Scientist: The target is the ribosomal silencing factor RsfS from Petrotogaceae.

Target sequence: MLKSEVFESVKEIVELLDEKEGMDISVIDMENSEIMVDYFIIVSGNSDTHMAALRDEVVRYLKDENIPILSYDKSSGYDWMIVDAGTFIVHIFSQEGRSFYDLESLWGEQKKIENII

Starting minibinder: MSEEEREKLDRLRRLPIKYAVLKHAFERGKMNEKARRELEEVRREFEEVDPEGHKDIIKIIDEILASR

Computed backbone of the complex, before any changes:
Amino acid sequence: MLKSEVFESVKEIVELLDEKEGMDISVIDMENSEIMVDYFIIVSGNSDTHMAALRDEVVRYLKDENIPILSYDKSSGYDWMIVDAGTFIVHIFSQEGRSFYDLESLWGEQKKIENII
Amino acid sequence: MSEEEREKLDRLRRLPIKYAVLKHAFERGKMNEKARRELEEVRREFEEVDPEGHKDIIKIIDEILASR
């Protein structure tokens, strides 16, 4: 899958997360990182139920678009859920988990995609 | 390859990410019980799939878990 095609899918996922009231949506370009993916998409939910709903929307999008789902977190009650689509990974945090793990500062040398919404 | 083996390999894609984030939390002095349990699971998964290939990471995890 071309990186430009991956980015189109990333944009569509950002839009659906925003429509489902996902908070603080960020996209990190993982080019030249040690992680073999093109993008991280990072979003916060306001409750366990909201996080699960955001995860389920991403999973539904991937199935509808015939994008492989390599793995995803199926349980609720975690501060941090991952959906791995191979070329990008969606990270869904509680607000507390987002601040606790501070994933964005860990890859702060990578390019953040601005004005994606 | 069996379906079970494929699922383990797919989870291995996530292990380096989880390790990096959990180590980052520790380096910032933020290691609570939930994060410790997650790190224990990450250690077990590294050992389950390829203990020789992940020996250095497992040693670092053990040092983190032993602190406190």

All structures and binding effects discussed here are predicted, not measured.

What does the replacement R28E do to the binder?

Colleague: Arg28, in the binder's first helix, hydrogen-bonds to the backbone of target Phe100 and Tyr101. With glutamate, predicted binding is essentially unchanged, so the starting sequence remains the working design. Glu28 makes no lasting contact, but binder Lys30 picks up a bond to the Phe100 backbone, which may compensate.

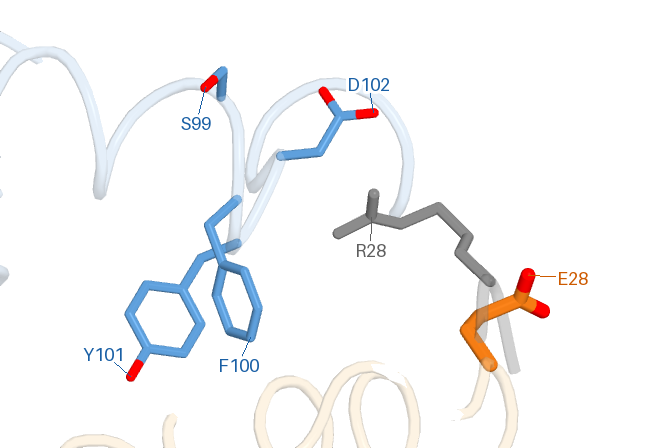
R28E near target Phe100 and Tyr101, with the old side chain gray, the new one orange and target residues blue. Throughout, dashed lines are the polar contacts of just the one model drawn; only those that persist from model to model count as bonds in the text.

Scientist: What about I17K, in the same helix?

Colleague: Binder Ile17 rests against target Ile35 and Phe40. The mutant ranks lower and is set aside. It has no reliably predicted placement on the target, plausibly because a charge is costly to bury in this hydrophobic patch.

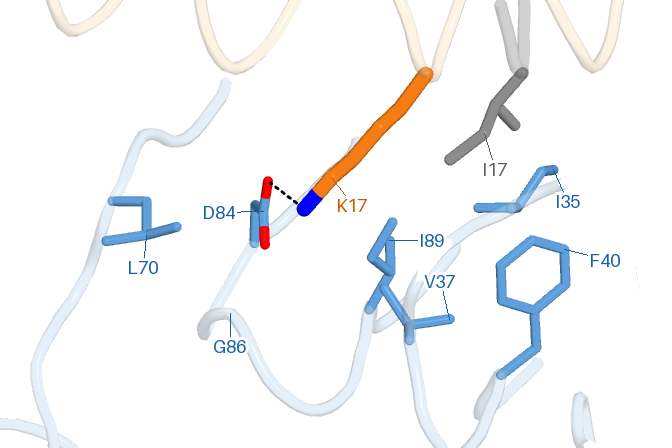
I17K among target residues including Ile35, Phe40 and Ile89.

Scientist: And K34R, in the second helix?

Colleague: Binder Lys34 forms a salt bridge with target Asp79. Computed binding goes up, and K34R enters the working design. Arginine keeps the bridge and also lies against Asp79, so its broad, flat guanidinium group probably fits the carboxylate more closely.

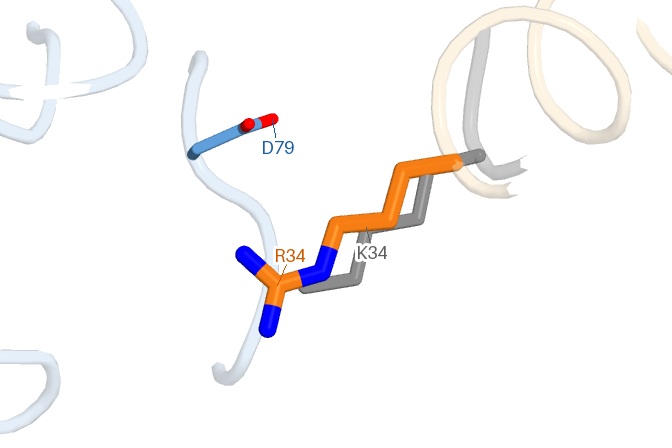
K34R beside target Asp79.

Scientist: How does H24Q fare?

Colleague: His24, in the binder's first helix, hydrogen-bonds to target Ser105 and touches Leu106. This mutant ranks about level, so histidine stays. Glutamine preserves both contacts and adds bonds to the target backbone at Tyr101 and Asp102. Meanwhile, binder Arg28 trades its backbone bonds for a salt bridge with Asp102, so gains and losses may cancel.

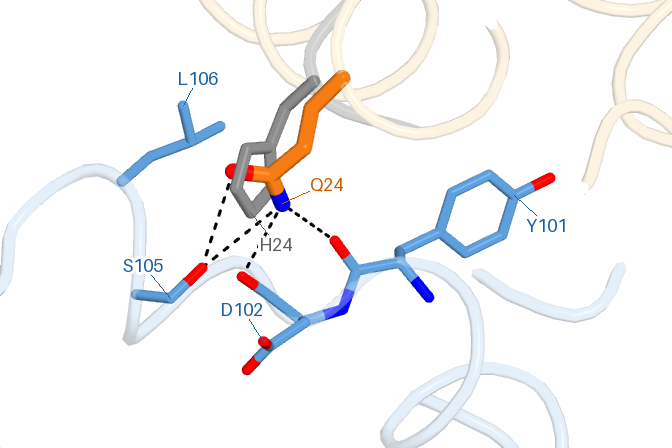
H24Q with target Tyr101, Asp102, Ser105 and Leu106.

Scientist: What happens with R13Q and R14L together?

Colleague: Both sit in the first helix. Binder Arg13 touches target Leu70 and Gly86, bonds to the Gly86 backbone and forms a salt bridge with Asp84, while binder Arg14 pairs with target Asp73. Predicted binding is improved, and both replacements are kept. Gln13 hydrogen-bonds to Asp84 and the Gly86 backbone, and Leu14 settles against target Ile82. Nonpolar packing may outweigh the lost salt bridges, though neither replacement can be credited alone.

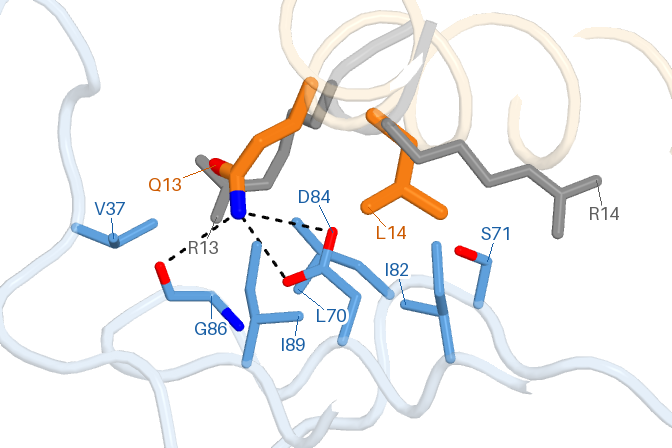
R13Q and R14L near target Leu70, Ile82, Asp84 and Gly86.

Scientist: What does E38V do?

Colleague: Glu38, in the binder's second helix, only grazes target Tyr101. Computed binding goes down, so glutamate stays. Valine makes similarly marginal contact, which leaves the loss unexplained by the contacts.

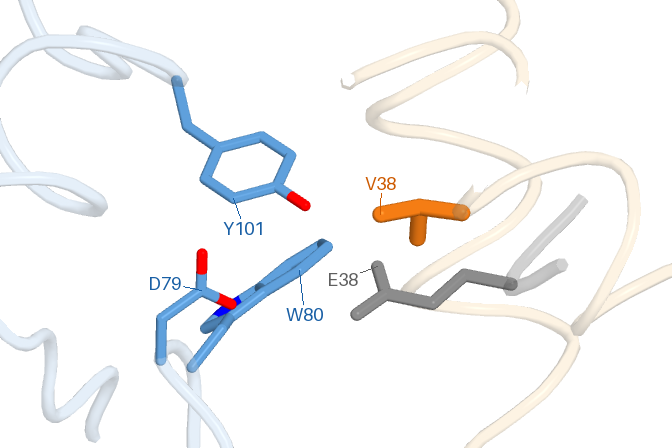
E38V near target Asp79, Trp80 and Tyr101.

Scientist: And E38A, at the same position?

Colleague: Again the glutamate at the edge of target Tyr101 is removed. The mutant ranks far lower and is dropped, with no dependable model of the complex. Both nonpolar replacements lose ground, suggesting that the carboxylate matters more than its light contact implies.

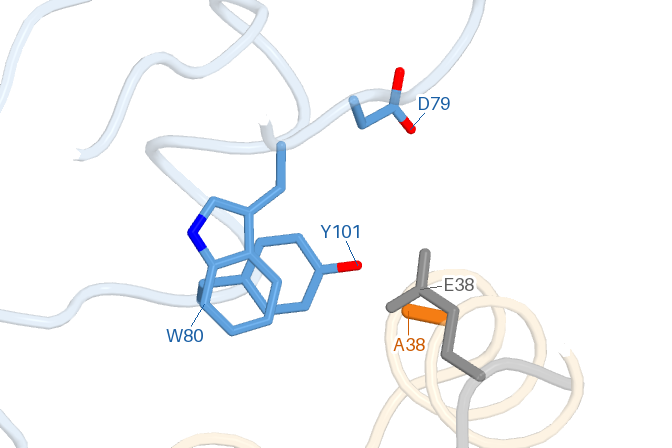
E38A near target Asp79, Trp80 and Tyr101.

Scientist: How about I17F?

Colleague: This replaces the binder isoleucine lying against target Ile35 and Phe40. Predicted binding is sharply reduced, and Ile17 is retained. The mutant cannot be placed with confidence. Hydrophobicity alone seems insufficient here, since a rigid ring may not fit where a smaller, branched side chain does.

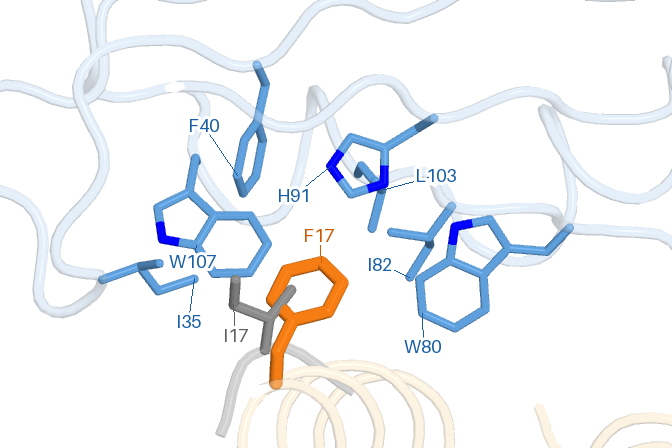
I17F among target residues including Ile35, Phe40, Trp80 and Trp107.

Scientist: And I17G?

Colleague: Starting from the same isoleucine contacts with target Ile35 and Phe40, computed binding goes down steeply, so the working design stands. Gly17 holds no stable contact, the binder shifts, and its Gln13 loses the bonds to target Asp84 and Gly86. Glycine probably leaves a gap and may loosen the helix. Taken with lysine and phenylalanine, it points to a need for a medium-sized nonpolar side chain.

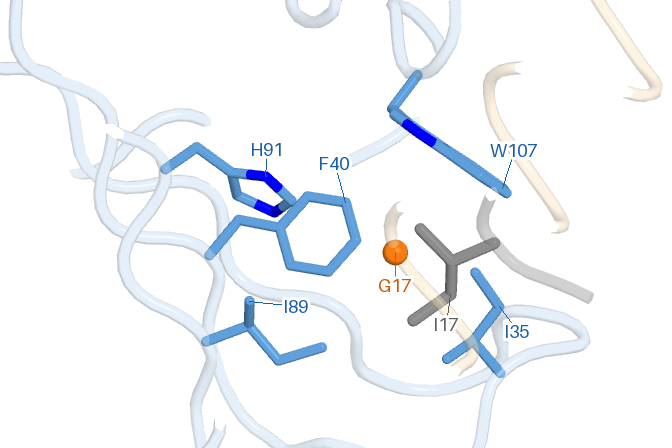
I17G with target Ile35, Phe40, Ile89, His91 and Trp107.

Scientist: What comes of D10V?

Colleague: Asp10, early in the binder's first helix, leans on target Leu70. Predicted binding is about the same, and the replacement is not adopted. Valine touches that same leucine, suggesting that this contact is not very selective.

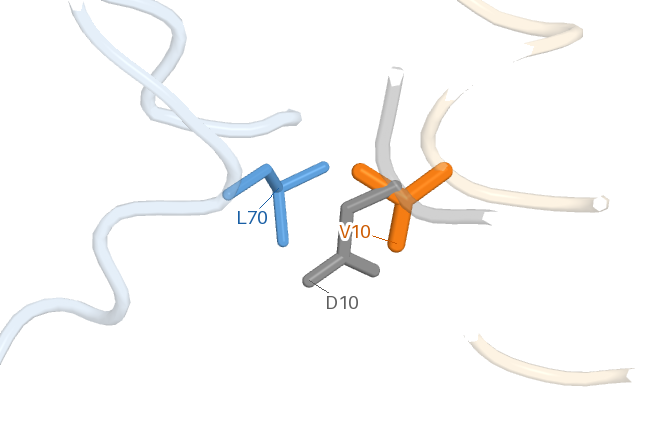
D10V beside target Leu70.

Scientist: What about H24E?

Colleague: In the working design, His24 touches target Asp102 and Leu106 and hydrogen-bonds to Ser105 and the Asp102 backbone. The mutant ranks much lower and is discarded. No trustworthy bound arrangement emerges. Since the similarly shaped but neutral glutamine is tolerated, repulsion from Asp102 is a likely cause.

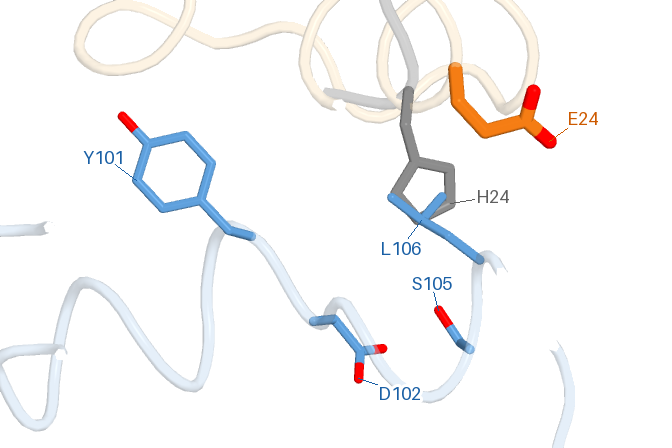
H24E with target Tyr101, Asp102, Ser105 and Leu106.

Scientist: How does P16Y compare?

Colleague: Pro16, in the binder's first helix, has no persistent contact with the target. Computed binding goes up, and Tyr16 joins the working design. Its ring lies against target Ile35, while binder Gln13 gives up its bonds to target Asp84 and Gly86 to touch Ile35 and Met36 and bond to the Met36 backbone. The added packing probably helps, and removing proline may also steady the helix.

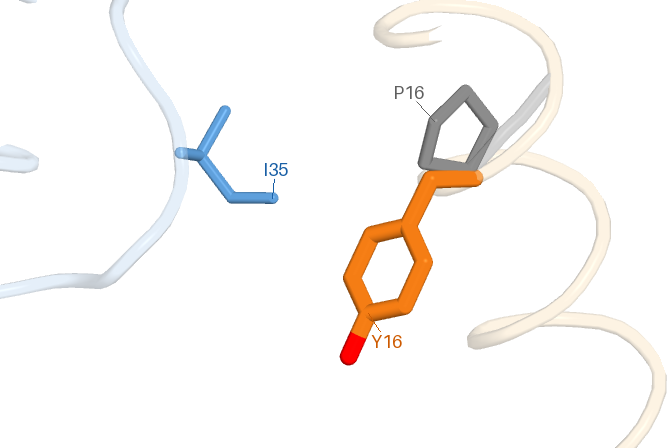
P16Y beside target Ile35.

Scientist: And A20F, one helical turn along?

Colleague: Binder Ala20 sits against target Trp107. Predicted binding is greatly reduced, so alanine stays. Phenylalanine reaches target Glu34 and Ile35 as well as Trp107, but binder Gln13 loses its hold on target Ile35 and Met36. The ring may gain its contacts by wedging the neighboring interface apart.

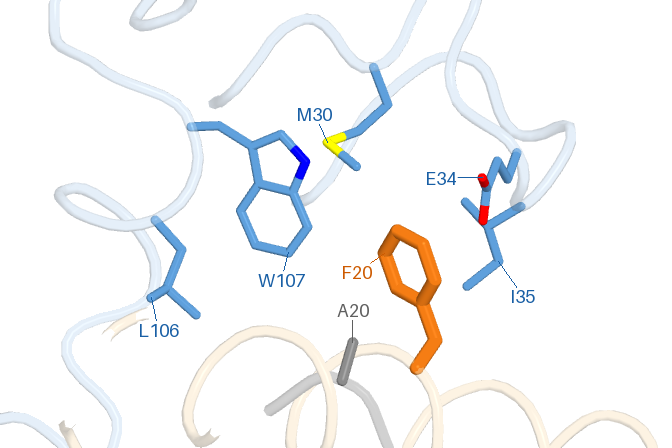
A20F near target Glu34, Ile35 and Trp107.

Scientist: What does A25Y do?

Colleague: Ala25, also in the binder's first helix, just brushes target Phe100 and Tyr101. This mutant ranks far lower and is left behind. Its position on the target is uncertain, so no new contacts can be described. There may simply be too little room for tyrosine beside those rings.

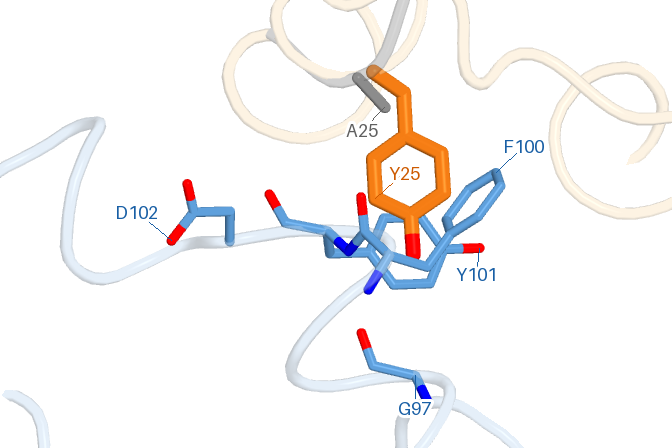
A25Y overlaid on the earlier design's pose, near target Phe100, Tyr101 and Asp102.

Scientist: What about K30R, in the loop after that helix?

Colleague: Binder Lys30 lies against target Phe100. Computed binding goes down a long way, and lysine is kept. Arginine still touches Phe100 and adds a bond to the target Ser99 backbone, while binder Arg28 loses its backbone bonds to target Phe100 and Tyr101. Other mutants lose those bonds without penalty, so the contacts do not fully explain the drop.

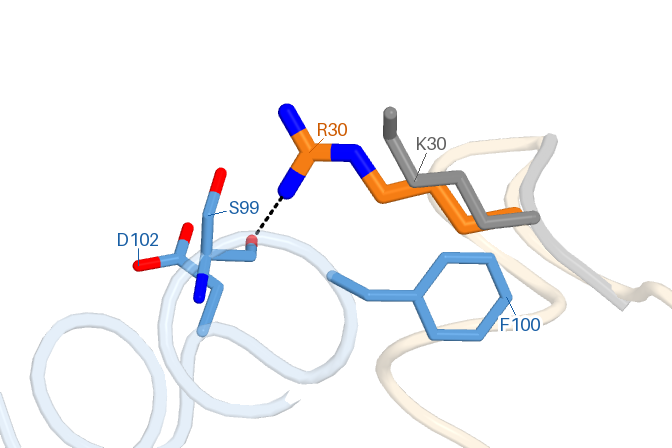
K30R with target Ser99, Phe100 and Asp102.

Scientist: How do V21A and M31D fare together?

Colleague: Val21, in the binder's first helix, nestles among target Trp80, Tyr101, Leu103 and Trp107, and binder Met31, in the loop, skims target Phe100. Predicted binding is improved, and both are carried forward. Ala21 keeps only Trp80 and Tyr101, while Asp31 remains at the fringe of Phe100. Binder Ile17 now reaches Trp80, and binder Leu14 moves from target Ile82 to Asp84. The smaller alanine might let the helix settle closer, but the effects of the two replacements cannot be separated.

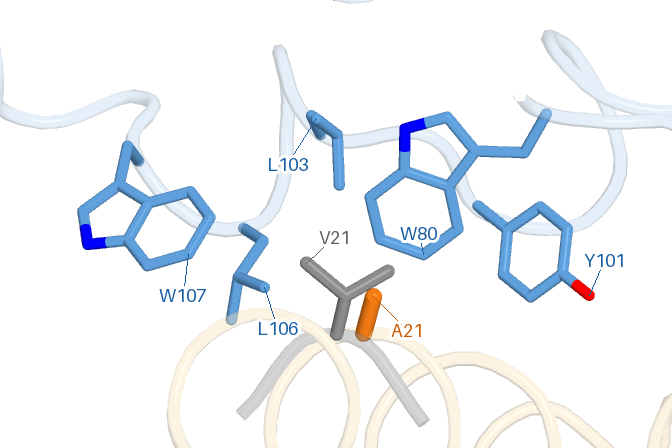
V21A among target Trp80, Tyr101, Leu103, Leu106 and Trp107.

Scientist: And R28K?

Colleague: Binder Arg28 bonds to the backbone of target Phe100 and Tyr101. Computed binding holds roughly steady, so arginine remains. Lys28 forms a salt bridge with target Asp102 instead, and binder Lys30 gains a bond to the target Ser99 backbone. As with R28E, the nearby polar contacts seem able to rearrange at little cost.

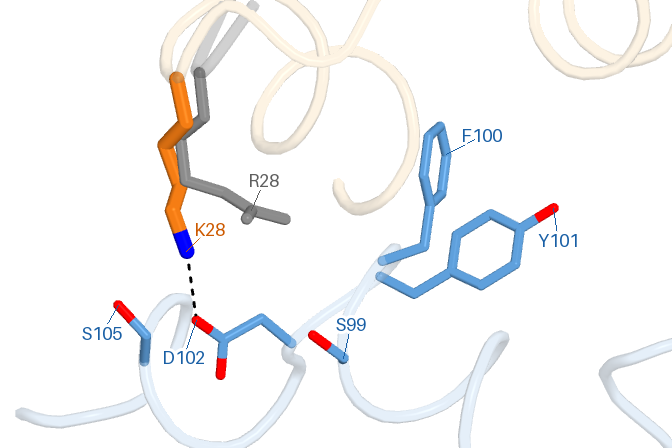
R28K near target Ser99, Phe100, Tyr101 and Asp102.

Scientist: What happens with H24Y?

Colleague: Binder His24 now touches target Asp102, Ser105 and Leu106, with hydrogen bonds to Ser105 and the Asp102 backbone. Predicted binding is practically unchanged, and histidine stays. Tyrosine loses Asp102 but preserves the Ser105 and Leu106 contacts. Like glutamine, it is neutral and can hydrogen-bond, which may be all this position needs.

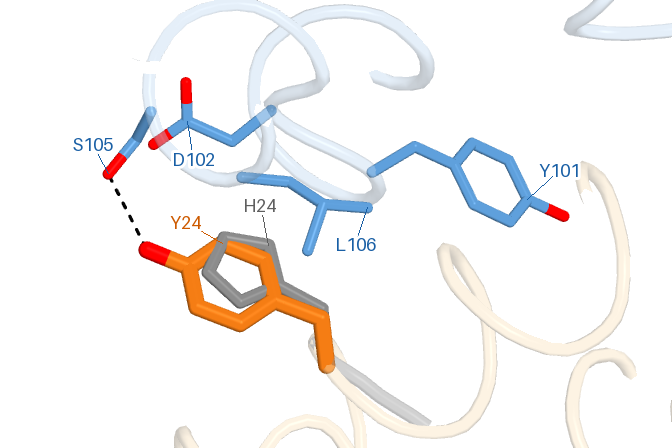
H24Y with target Tyr101, Asp102, Ser105 and Leu106.

Scientist: What does N32K do?

Colleague: Asn32, at the start of the binder's second helix, makes only glancing contact with target Phe100. The mutant ranks higher and becomes the working design. Lys32 has no stable partner on the target, but binder Leu22, Asp31 and Arg34 gain contact with Phe100 as binder Ala35 loses it. The benefit is probably indirect, through a rearrangement around that ring.

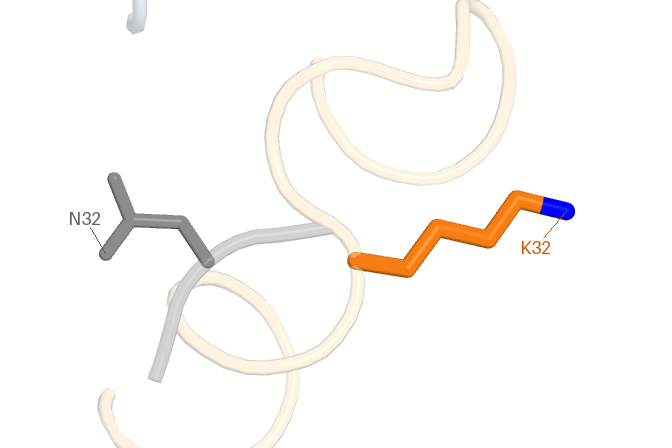
N32K with the old binder overlaid on the new pose and no target residue near enough to draw.

Scientist: Which design is best overall?

Colleague: The one carrying R13Q, R14L, P16Y, V21A, M31D, N32K and K34R. It ranks far higher than the start, and its interface is predicted with confidence.

Final sequence: MSEEEREKLDRLQLLYIKYAALKHAFERGKDKERARRELEEVRREFEEVDPEGHKDIIKIIDEILASR

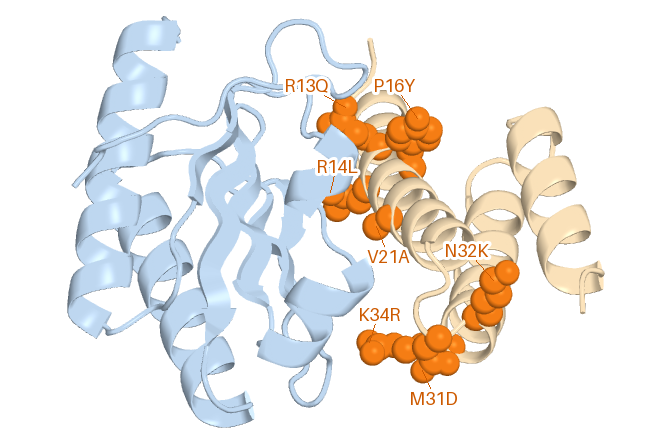
The final complex, with the target pale blue, the binder pale orange and side chains that differ from the start as orange spheres.

Scientist: So what does this target want from a binder?

Colleague: The predictions favor a helix fitted closely to the target's hydrophobic surface. Binder position 17 needs a medium-sized nonpolar side chain, with isoleucine meeting target Ile35, Phe40 and Trp80. Small residues suit position 20, against target Trp107, and position 25, against target Phe100. There is room for an aromatic ring at 16, where tyrosine covers target Ile35 and, in the final model, hydrogen-bonds to Glu34. Binder Gln13, Leu14, Ala21 and Asp31 also contact the target, though each is supported only as part of a pair.

Around that core, the predictions favor a neutral hydrogen-bonding residue at 24 for target Ser105, lysine at 30 against target Phe100, and arginine at 34 for target Asp79. They also favor lysine at 32, apparently indirectly, and glutamate at 38, which bonds to target Tyr101 in the final model. Positions 10 and 28 tolerate the replacements tried.

The changes to avoid are lysine, phenylalanine or glycine at 17, bulky rings at 20 or 25, a negative charge at 24, arginine at 30, and small nonpolar residues at 38. Extra contacts at one position do not guarantee better predicted binding, so each replacement is best judged along with what its neighbors gain or lose.